# Side-chain replacements in an antibody Fv against a YCII-related protein

The target was a bacterial YCII-related domain-containing protein.

Target sequence: MLYIIYQEDRDEGAAEIRKQIKPAHLAYLASFESKLVLGGALLAEDGVKRTGSVLILNMGSLAEAEAFSRDEPFRKAGLFKSVKISHMRRGQWNPAAAPATAEGN

Starting Fv: VH: QITLKESGPTLVKPTQTLTLTCTFSGFSLSTANMRVSWIRQPPGKALEWLASIDYDDDKNNNPSLKSRLTVTKDTSKNQVVLTMTNMDPVDTATYYCARSNNILLRPGALDIWGQGTLVTVSS VL: DIQMTQSPSSLSTSVGDRVTITCRASQDVKFVVAWYQQKPGKAPKLLIYAAKRLQSGVASRFSGSGSGTDFTFTISSLQPEDVATYFCQQQYSHSYTFGQGTKLEIK

Modelled complex:
Amino acid sequence: MLYIIYQEDRDEGAAEIRKQIKPAHLAYLASFESKLVLGGALLAEDGVKRTGSVLILNMGSLAEAEAFSRDEPFRKAGLFKSVKISHMRRGQWNPAAAPATAEGN
Amino acid sequence: QITLKESGPTLVKPTQTLTLTCTFSGFSLSTANMRVSWIRQPPGKALEWLASIDYDDDKNNNPSLKSRLTVTKDTSKNQVVLTMTNMDPVDTATYYCARSNNILLRPGALDIWGQGTLVTVSS
Amino acid sequence: DIQMTQSPSSLSTSVGDRVTITCRASQDVKFVVAWYQQKPGKAPKLLIYAAKRLQSGVASRFSGSGSGTDFTFTISSLQPEDVATYFCQQQYSHSYTFGQGTKLEIK
Repeated sequence: MLYIIYQEDRDEGAAEIRKQIKPAHLAYLASFESKLVLGGALLAEDGVKRTGSVLILNMGSLAEAEAFSRDEPFRKAGLFKSVKISHMRRGQWNPAAAPATAEGN
Repeated sequence: QITLKESGPTLVKPTQTLTLTCTFSGFSLSTANMRVSWIRQPPGKALEWLASIDYDDDKNNNPSLKSRLTVTKDTSKNQVVLTMTNMDPVDTATYYCARSNNILLRPGALDIWGQGTLVTVSS
Repeated sequence: DIQMTQSPSSLSTSVGDRVTITCRASQDVKFVVAWYQQKPGKAPKLLIYAAKRLQSGVASRFSGSGSGTDFTFTISSLQPEDVATYFCQQQYSHSYTFGQGTKLEIK
């Protein structure tokens, strides 16, 4: 079953936490390679400053998605001021519309 | 085809500042998770990572050398520049630039290397 | 910094033999370890990433295993062209540290 995790960064100190915790975060995501459908940063209008992140996961239940989120290194370090997890269904699917650049340009 | 090439002086005097340029083609630092690193190897010795910079301007310097190292990029020119201050004969080494793609399944692996450039530090 | 301690420093063995090289991290690096081959006068070549994954174009006789602090690199049947120095590297921390290397020779 698919779950979206939408996360917003804390107002202050987020950049320092992201830099400190980034290696652990990437290793954590890689350990879920068979379940991670999409992951990416939310960006401010300047296209540079991170304001949060989005994950789409294929999990067996909401409880599994919540356990993943609870144990995730950025979250454990206090990076996020809010975390929302929703059950979802894949409707439209067109990854070819997102070219090689990170922002789809 | 992906290539990287190191350029700069091959002979530097003690106390001078070394500036090396990595020019690459076949990828861009505008692409997500792309990272370029500098590594050196003294003759007959182990590899030592120096610094890195990624698509997101995330910079890291080897903490044993961090005050001596500056890494910058020019994404439009496909270049990364390493500056290393106060050179000493012990800094004589082959200097490499290499790229990694930090996408989920390949965290940090340096998959493409430049040929390297020998920098000799002597009077 | 995370130290990577590689063993042995040198190894001499015969064509067709199984070769094992180990690397120990001073702290938990999960599975974020790579293995490189370096021949004299050349840049290192990536063989293994994420502890166990074979880089594209690398011969299947090369393999890796381990997690946490203890990692193993294996050549299942040594070939003459495998004479080189081998390095492990952790990529878990901000500072990507290499092992000191293992020089592999054929006796």

All structures and binding outcomes here were predicted by computation, and none was measured experimentally.

## Trial 1: H:Asp56 and L:His94

The variant with H:aspartate 56 to glutamate and L:histidine 94 to asparagine (H: and L: mark the binder's heavy and light chains, each numbered sequentially) was a stronger predicted binder than the starting design. H:Glu56 kept the salt bridge to target Arg50 and added one to Lys22, while H:Tyr55 lost its hydrogen bond to Arg50. L:Asn94 still contacted target Pro23 and the Lys19 backbone but released Gln20. Neither replacement could be credited alone, and both entered the incumbent.

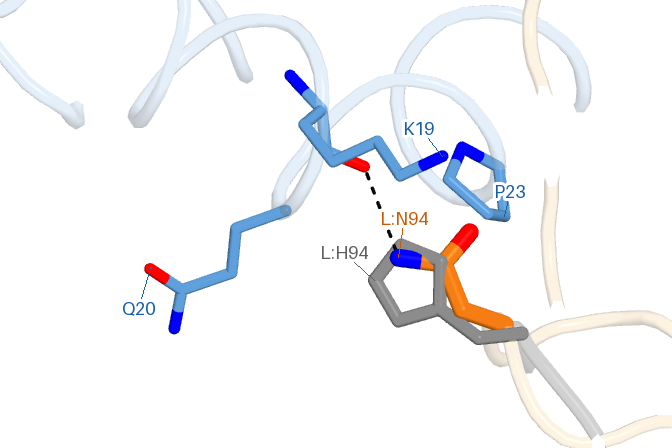
L:histidine 94 to asparagine, with the old side chain gray, the new one orange, and target Lys19, Gln20 and Pro23 blue. Throughout, dashed lines are the polar contacts of just the one model drawn; the discussion ignores those that don't recur across predictions.

## Trial 2: H:Asn60

With H:asparagine 60 to tyrosine, the binder was predicted to outperform the incumbent. Asparagine had hydrogen-bonded to target Lys19; tyrosine bonded to that residue's backbone and also lay against it, probably because a ring suits lysine's long hydrocarbon stem. H:Asp58 traded its salt bridge with Lys19 for one with target Arg50, and L:Asn94 lost its bond to the Lys19 backbone. The replacement was kept.

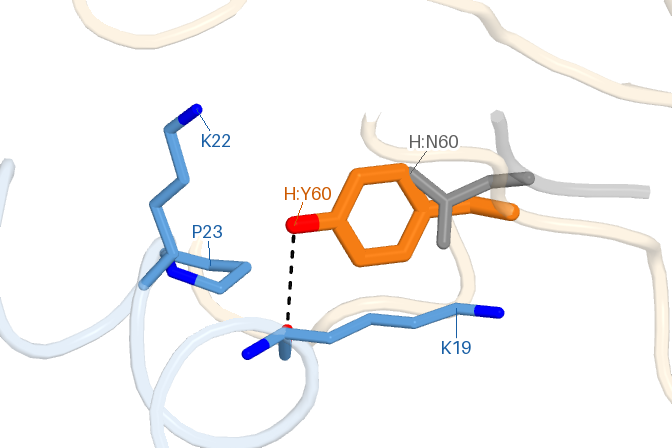
H:asparagine 60 to tyrosine, with target Lys19, Lys22 and Pro23.

## Trial 3: H:Glu56 and L:Ser93

The modelled grip of the variant with H:glutamate 56 to tryptophan and L:serine 93 to tyrosine loosened sharply. The glutamate had paired with target Lys22 and Arg50, whereas the serine had only grazed Pro23. The variant could not be placed reliably on the target. Lost charge or added bulk at either position may have been responsible, and both replacements were dropped.

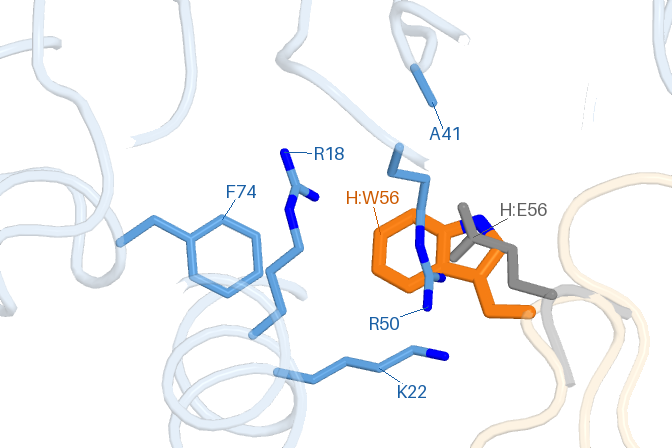
H:glutamate 56 to tryptophan, with target residues including Arg18, Lys22 and Arg50.

## Trial 4: H:Tyr60

The H:tyrosine 60 to aspartate variant, set against the incumbent, was a weaker predicted binder. Aspartate formed a salt bridge with target Lys19 in place of tyrosine's packing and backbone hydrogen bond, and H:Asp58 switched from target Arg50 back to Lys19. Charge pairing apparently did not repay the loss of the ring's fit, so tyrosine stayed.

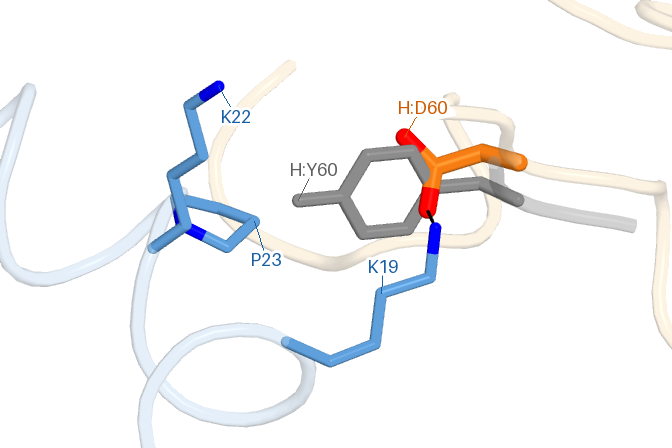
H:tyrosine 60 to aspartate, with target Lys19, Lys22 and Pro23.

## Trial 5: H:Arg35 and H:Glu56

With H:arginine 35 to tyrosine and H:glutamate 56 to aspartate, the binder was computed to underperform the incumbent by a wide margin. H:Tyr35 removed a positive charge near target Lys22 but only brushed Lys22 and Leu26, while H:Asp56 preserved the glutamate's salt bridges. Elsewhere, H:Tyr55 bonded to target Arg50 and L:Val32 met Ala27, but H:Ser30, H:Ala32 and H:Tyr55 all lost their hold on target Ala102. That loss may have outweighed the gains, though it could not be assigned to either replacement. Neither was kept.

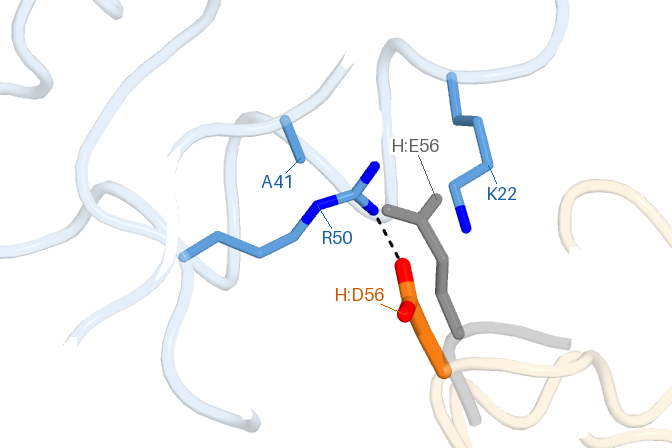
H:glutamate 56 to aspartate, with target Lys22, Ala41 and Arg50.

## Trial 6: H:Leu104

The predicted grip of the H:leucine 104 to methionine variant neither tightened nor loosened appreciably. Leucine had rested against target Leu29, Glu33 and Leu36, and methionine retained only Glu33. However, H:Arg35 no longer sat close to the like charge of target Lys22, which may have offset the reduced packing. The incumbent stood.

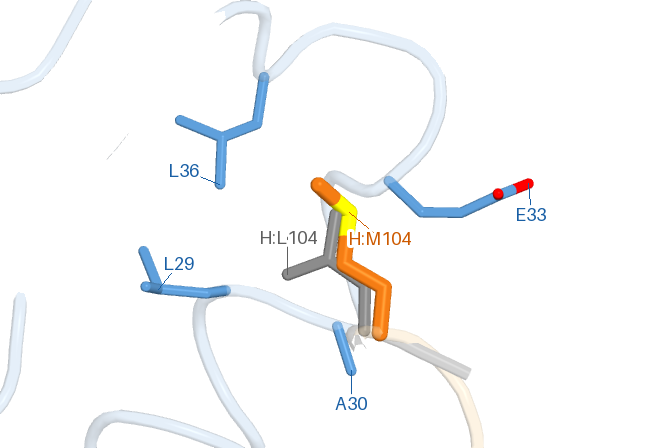
H:leucine 104 to methionine, with target Leu29, Ala30, Glu33 and Leu36.

## Trial 7: H:Leu105

The H:leucine 105 to tyrosine variant was predicted to bind about as well as the incumbent. Either side chain lay against target Glu33, suggesting that the larger ring had little more to offer here. The close approach of H:Arg35 to target Lys22 again disappeared without a net benefit. Leucine was retained.

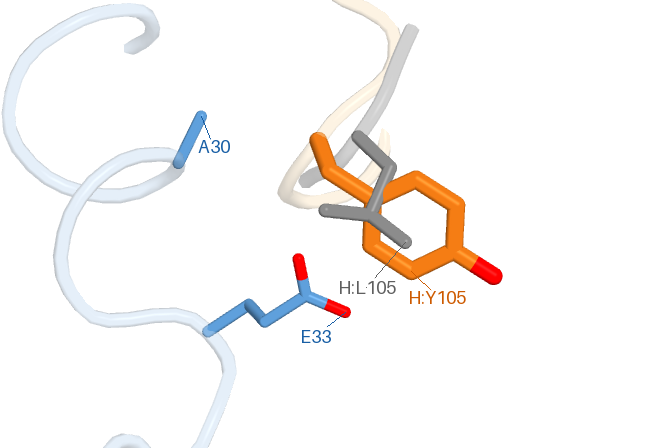
H:leucine 105 to tyrosine, with target Ala30 and Glu33.

## Trial 8: H:Tyr55 and H:Lys59

With H:tyrosine 55 to leucine and H:lysine 59 to tryptophan, the binder was expected to underperform the incumbent. H:Trp59 kept the backbone hydrogen bond to target Lys19. H:Leu55, unlike the tyrosine, made no lasting contact, and H:Ser30 and H:Ala32 also let go of target Ala102. Release of that loop residue was a plausible cause, although the replacements were not tested separately. Both were discarded.

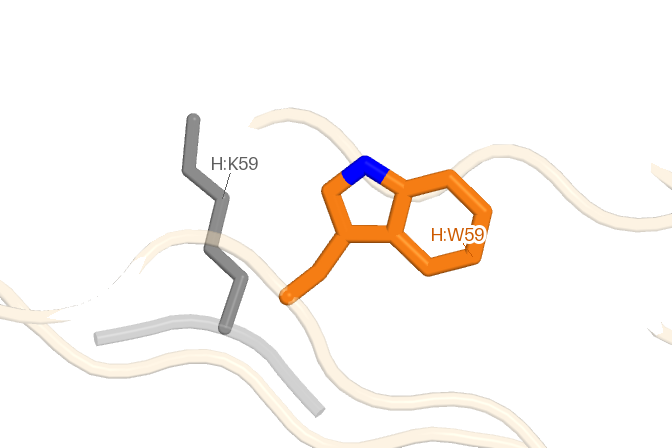
H:lysine 59 to tryptophan, with no target residue near enough to be drawn.

## Trial 9: H:Lys59 and H:Leu105

The modelled grip of the variant with H:lysine 59 to glycine and H:leucine 105 to isoleucine tightened. H:Gly59 kept the hydrogen bond to target Lys19, which came from the binder's backbone and needed no side chain. H:Ile105 sat against target Glu33 as leucine had. These unchanged contacts did not explain the gain, and the pair joined the incumbent together.

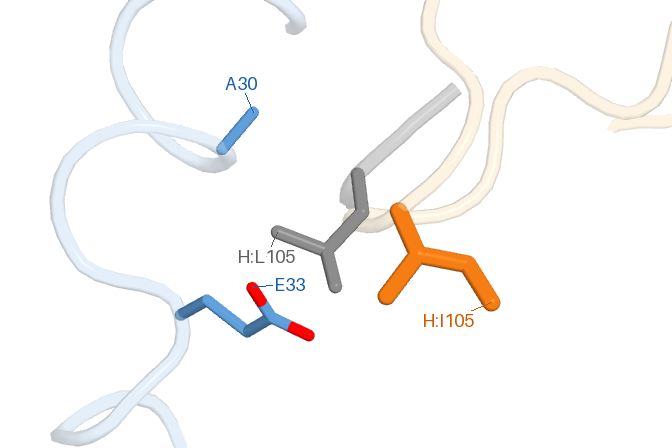
H:leucine 105 to isoleucine, with target Ala30 and Glu33.

## Trial 10: H:Ala32

The H:alanine 32 to leucine variant, compared with the incumbent, was a much weaker predicted binder. Both residues touched target Ala102, so the contacts left the drop unexplained. Possibly the position had room for a methyl group but not for a branched side chain. Alanine stayed.

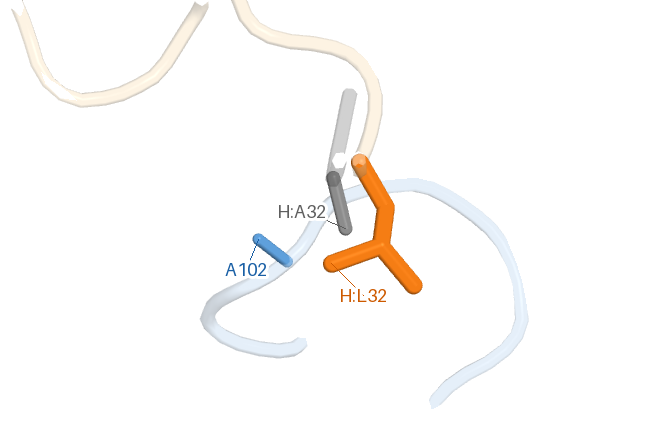
H:alanine 32 to leucine, with target Ala102.

## Trial 11: H:Thr31 and H:Tyr60

With H:threonine 31 to isoleucine and H:tyrosine 60 to glutamate, the binder was predicted to fall far short of the incumbent. The threonine had only skimmed target Ala100, Thr101 and Ala102, while the tyrosine had held Lys19. No dependable bound structure emerged. The result was consistent with the earlier cost of an acid at H:60, but the isoleucine could also have contributed. Neither replacement was adopted.

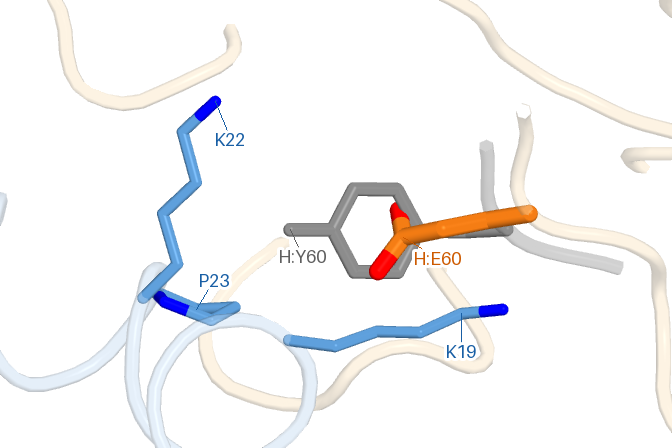
H:tyrosine 60 to glutamate, with target Lys19, Lys22 and Pro23.

## Trial 12: H:Asp54

The computed grip of the H:aspartate 54 to tyrosine variant loosened greatly. Aspartate had formed a salt bridge with target Lys22, and the variant's position on the target was uncertain. A bulky neutral ring probably both removed that attraction and crowded the acidic cluster around the lysine. The incumbent was unchanged.

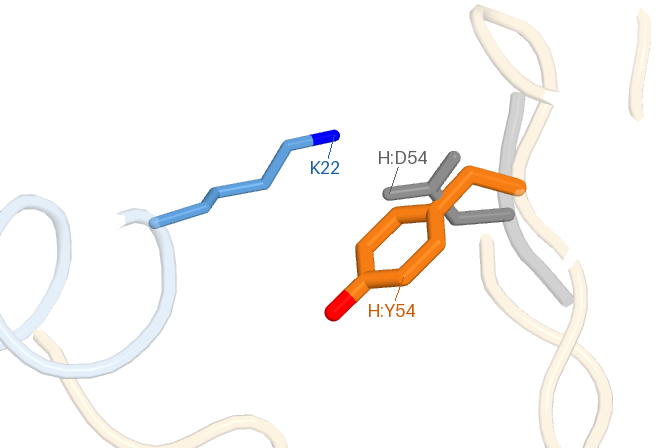
H:aspartate 54 to tyrosine, with the variant laid onto the earlier design's pose beside target Lys22.

## Trial 13: H:Glu56

The H:glutamate 56 to glutamine variant was a far weaker predicted binder than the incumbent. Glutamate had bridged target Lys22 and Arg50 and leaned on the arginine; with glutamine, no trustworthy arrangement of the complex was found. Because the two side chains are nearly the same size, this single replacement pointed to the negative charge as the important feature. Glutamate was retained.

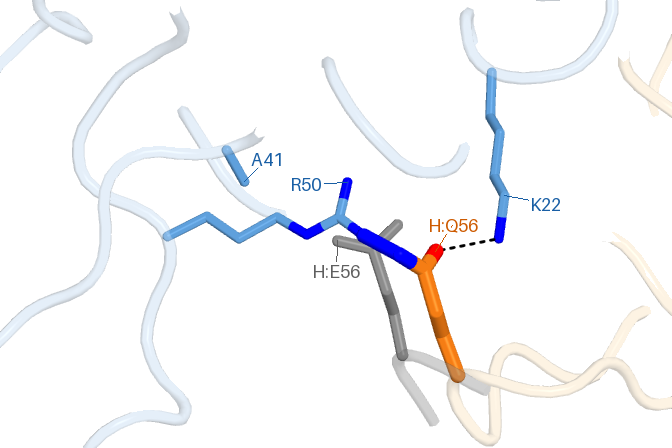
H:glutamate 56 to glutamine, with target Lys22, Ala41 and Arg50.

## Trial 14: H:Ala32 and H:Tyr60

With H:alanine 32 to valine and H:tyrosine 60 to proline, the binder was modelled to underperform the incumbent severely. Valine still met target Ala102, but proline had no stable contact, and neighbouring H:Gly59 lost its bond to target Lys19. Packing of H:Glu56 on target Arg50 and H:Leu104 on Glu33 also went, although H:Ile103 reached Leu26. Proline may have distorted the backbone, and valine may have been too large. Both were rejected.

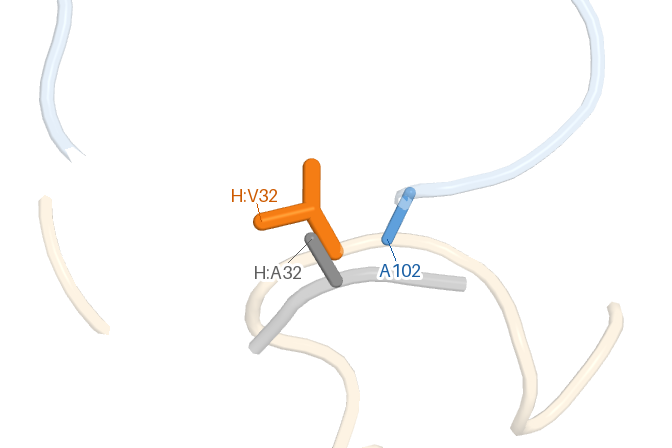
H:alanine 32 to valine, with target Ala102.

## Trial 15: H:Pro107

The predicted grip of the H:proline 107 to isoleucine variant tightened. Proline had touched target Ala30, whereas isoleucine settled against Leu26 and Ala27, and L:Phe31 gained contact with Ala27 too. Better coverage of this nonpolar helical surface apparently outweighed losing the H:Leu104 contact with target Leu29 and the L:Arg53 salt bridge to Glu33. The replacement was carried forward.

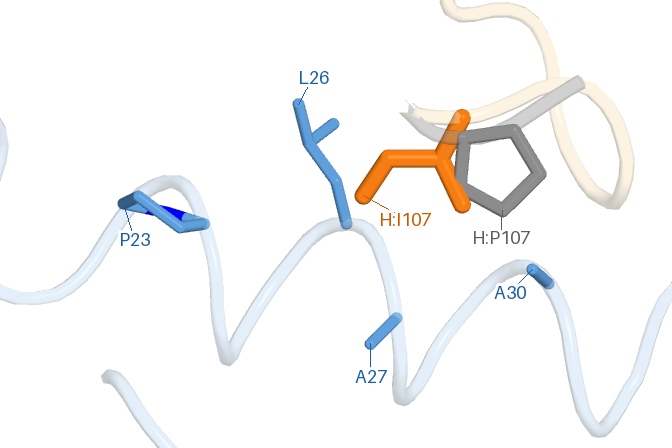
H:proline 107 to isoleucine, with target Pro23, Leu26, Ala27 and Ala30.

## Trial 16: H:Tyr60 and H:Leu104

The variant with H:tyrosine 60 to phenylalanine and H:leucine 104 to glutamate was a much weaker predicted binder than the incumbent. Lacking the hydroxyl, phenylalanine lost the bond to the target Lys19 backbone and lay against Lys22 instead. H:Glu104 put a negative charge beside target Glu33. H:Ile107 gained target Ala30 and L:Arg53 regained Glu33, while L:Phe31 lost Ala27. The missing hydrogen bond, the repulsion or both could have caused the decline, and neither replacement was kept.

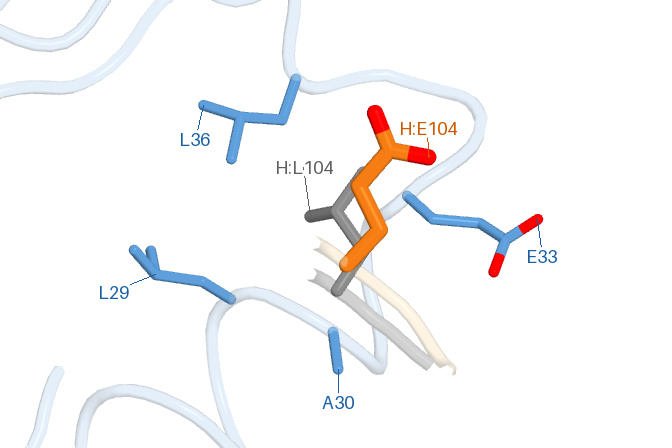
H:leucine 104 to glutamate, with target Leu29, Ala30, Glu33 and Leu36.

## The final design and what the predictions favored

The best design was the incumbent from trial 15, predicted to bind far better than the starting Fv through a confidently modelled interface. It had acquired H:Glu56, H:Gly59, H:Tyr60, H:Ile105, H:Ile107 and L:Asn94.

Final Fv: VH: QITLKESGPTLVKPTQTLTLTCTFSGFSLSTANMRVSWIRQPPGKALEWLASIDYEDDGYNNPSLKSRLTVTKDTSKNQVVLTMTNMDPVDTATYYCARSNNILIRIGALDIWGQGTLVTVSS VL: DIQMTQSPSSLSTSVGDRVTITCRASQDVKFVVAWYQQKPGKAPKLLIYAAKRLQSGVASRFSGSGSGTDFTFTISSLQPEDVATYFCQQQYSNSYTFGQGTKLEIK

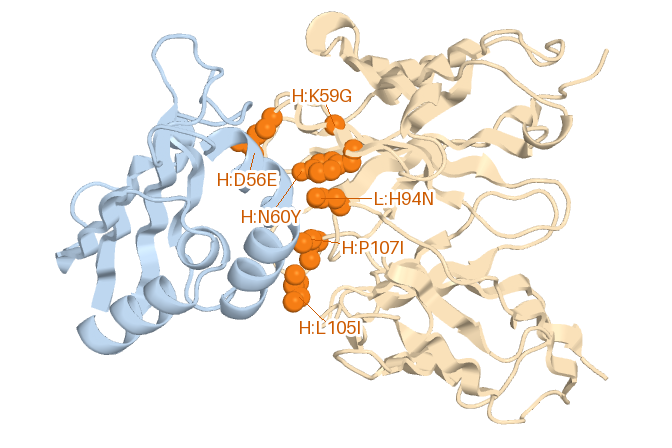
The final complex, with the target pale blue, the binder pale orange and side chains that differ from the start as orange spheres.

The predictions favored an acidic cluster at H:54, H:56 and H:58 facing target Lys22 and Arg50. At target Lys19, they preferred tyrosine at H:60, which offered both packing and a hydrogen bond, while H:59 contributed through its backbone. On the target's helical surface from Ala24 to Ala30, they favored nonpolar contact, with isoleucine at H:107 supported by H:Leu104, L:Phe31 and L:Tyr92. Methionine at H:104 and tyrosine at H:105 were tolerated without gain. At target Ala102, the favored arrangement combined a small H:Ala32, the H:Tyr55 ring and a backbone bond from H:Ser30.

The clearest things to avoid, by these predictions, were neutral replacements at H:54 or H:56, added bulk at H:32, and an acid at H:60. Proline or phenylalanine at H:60, leucine at H:55 and an acid at H:104 beside target Glu33 also appeared in weaker predicted binders, but only alongside another replacement, so their individual costs remained uncertain.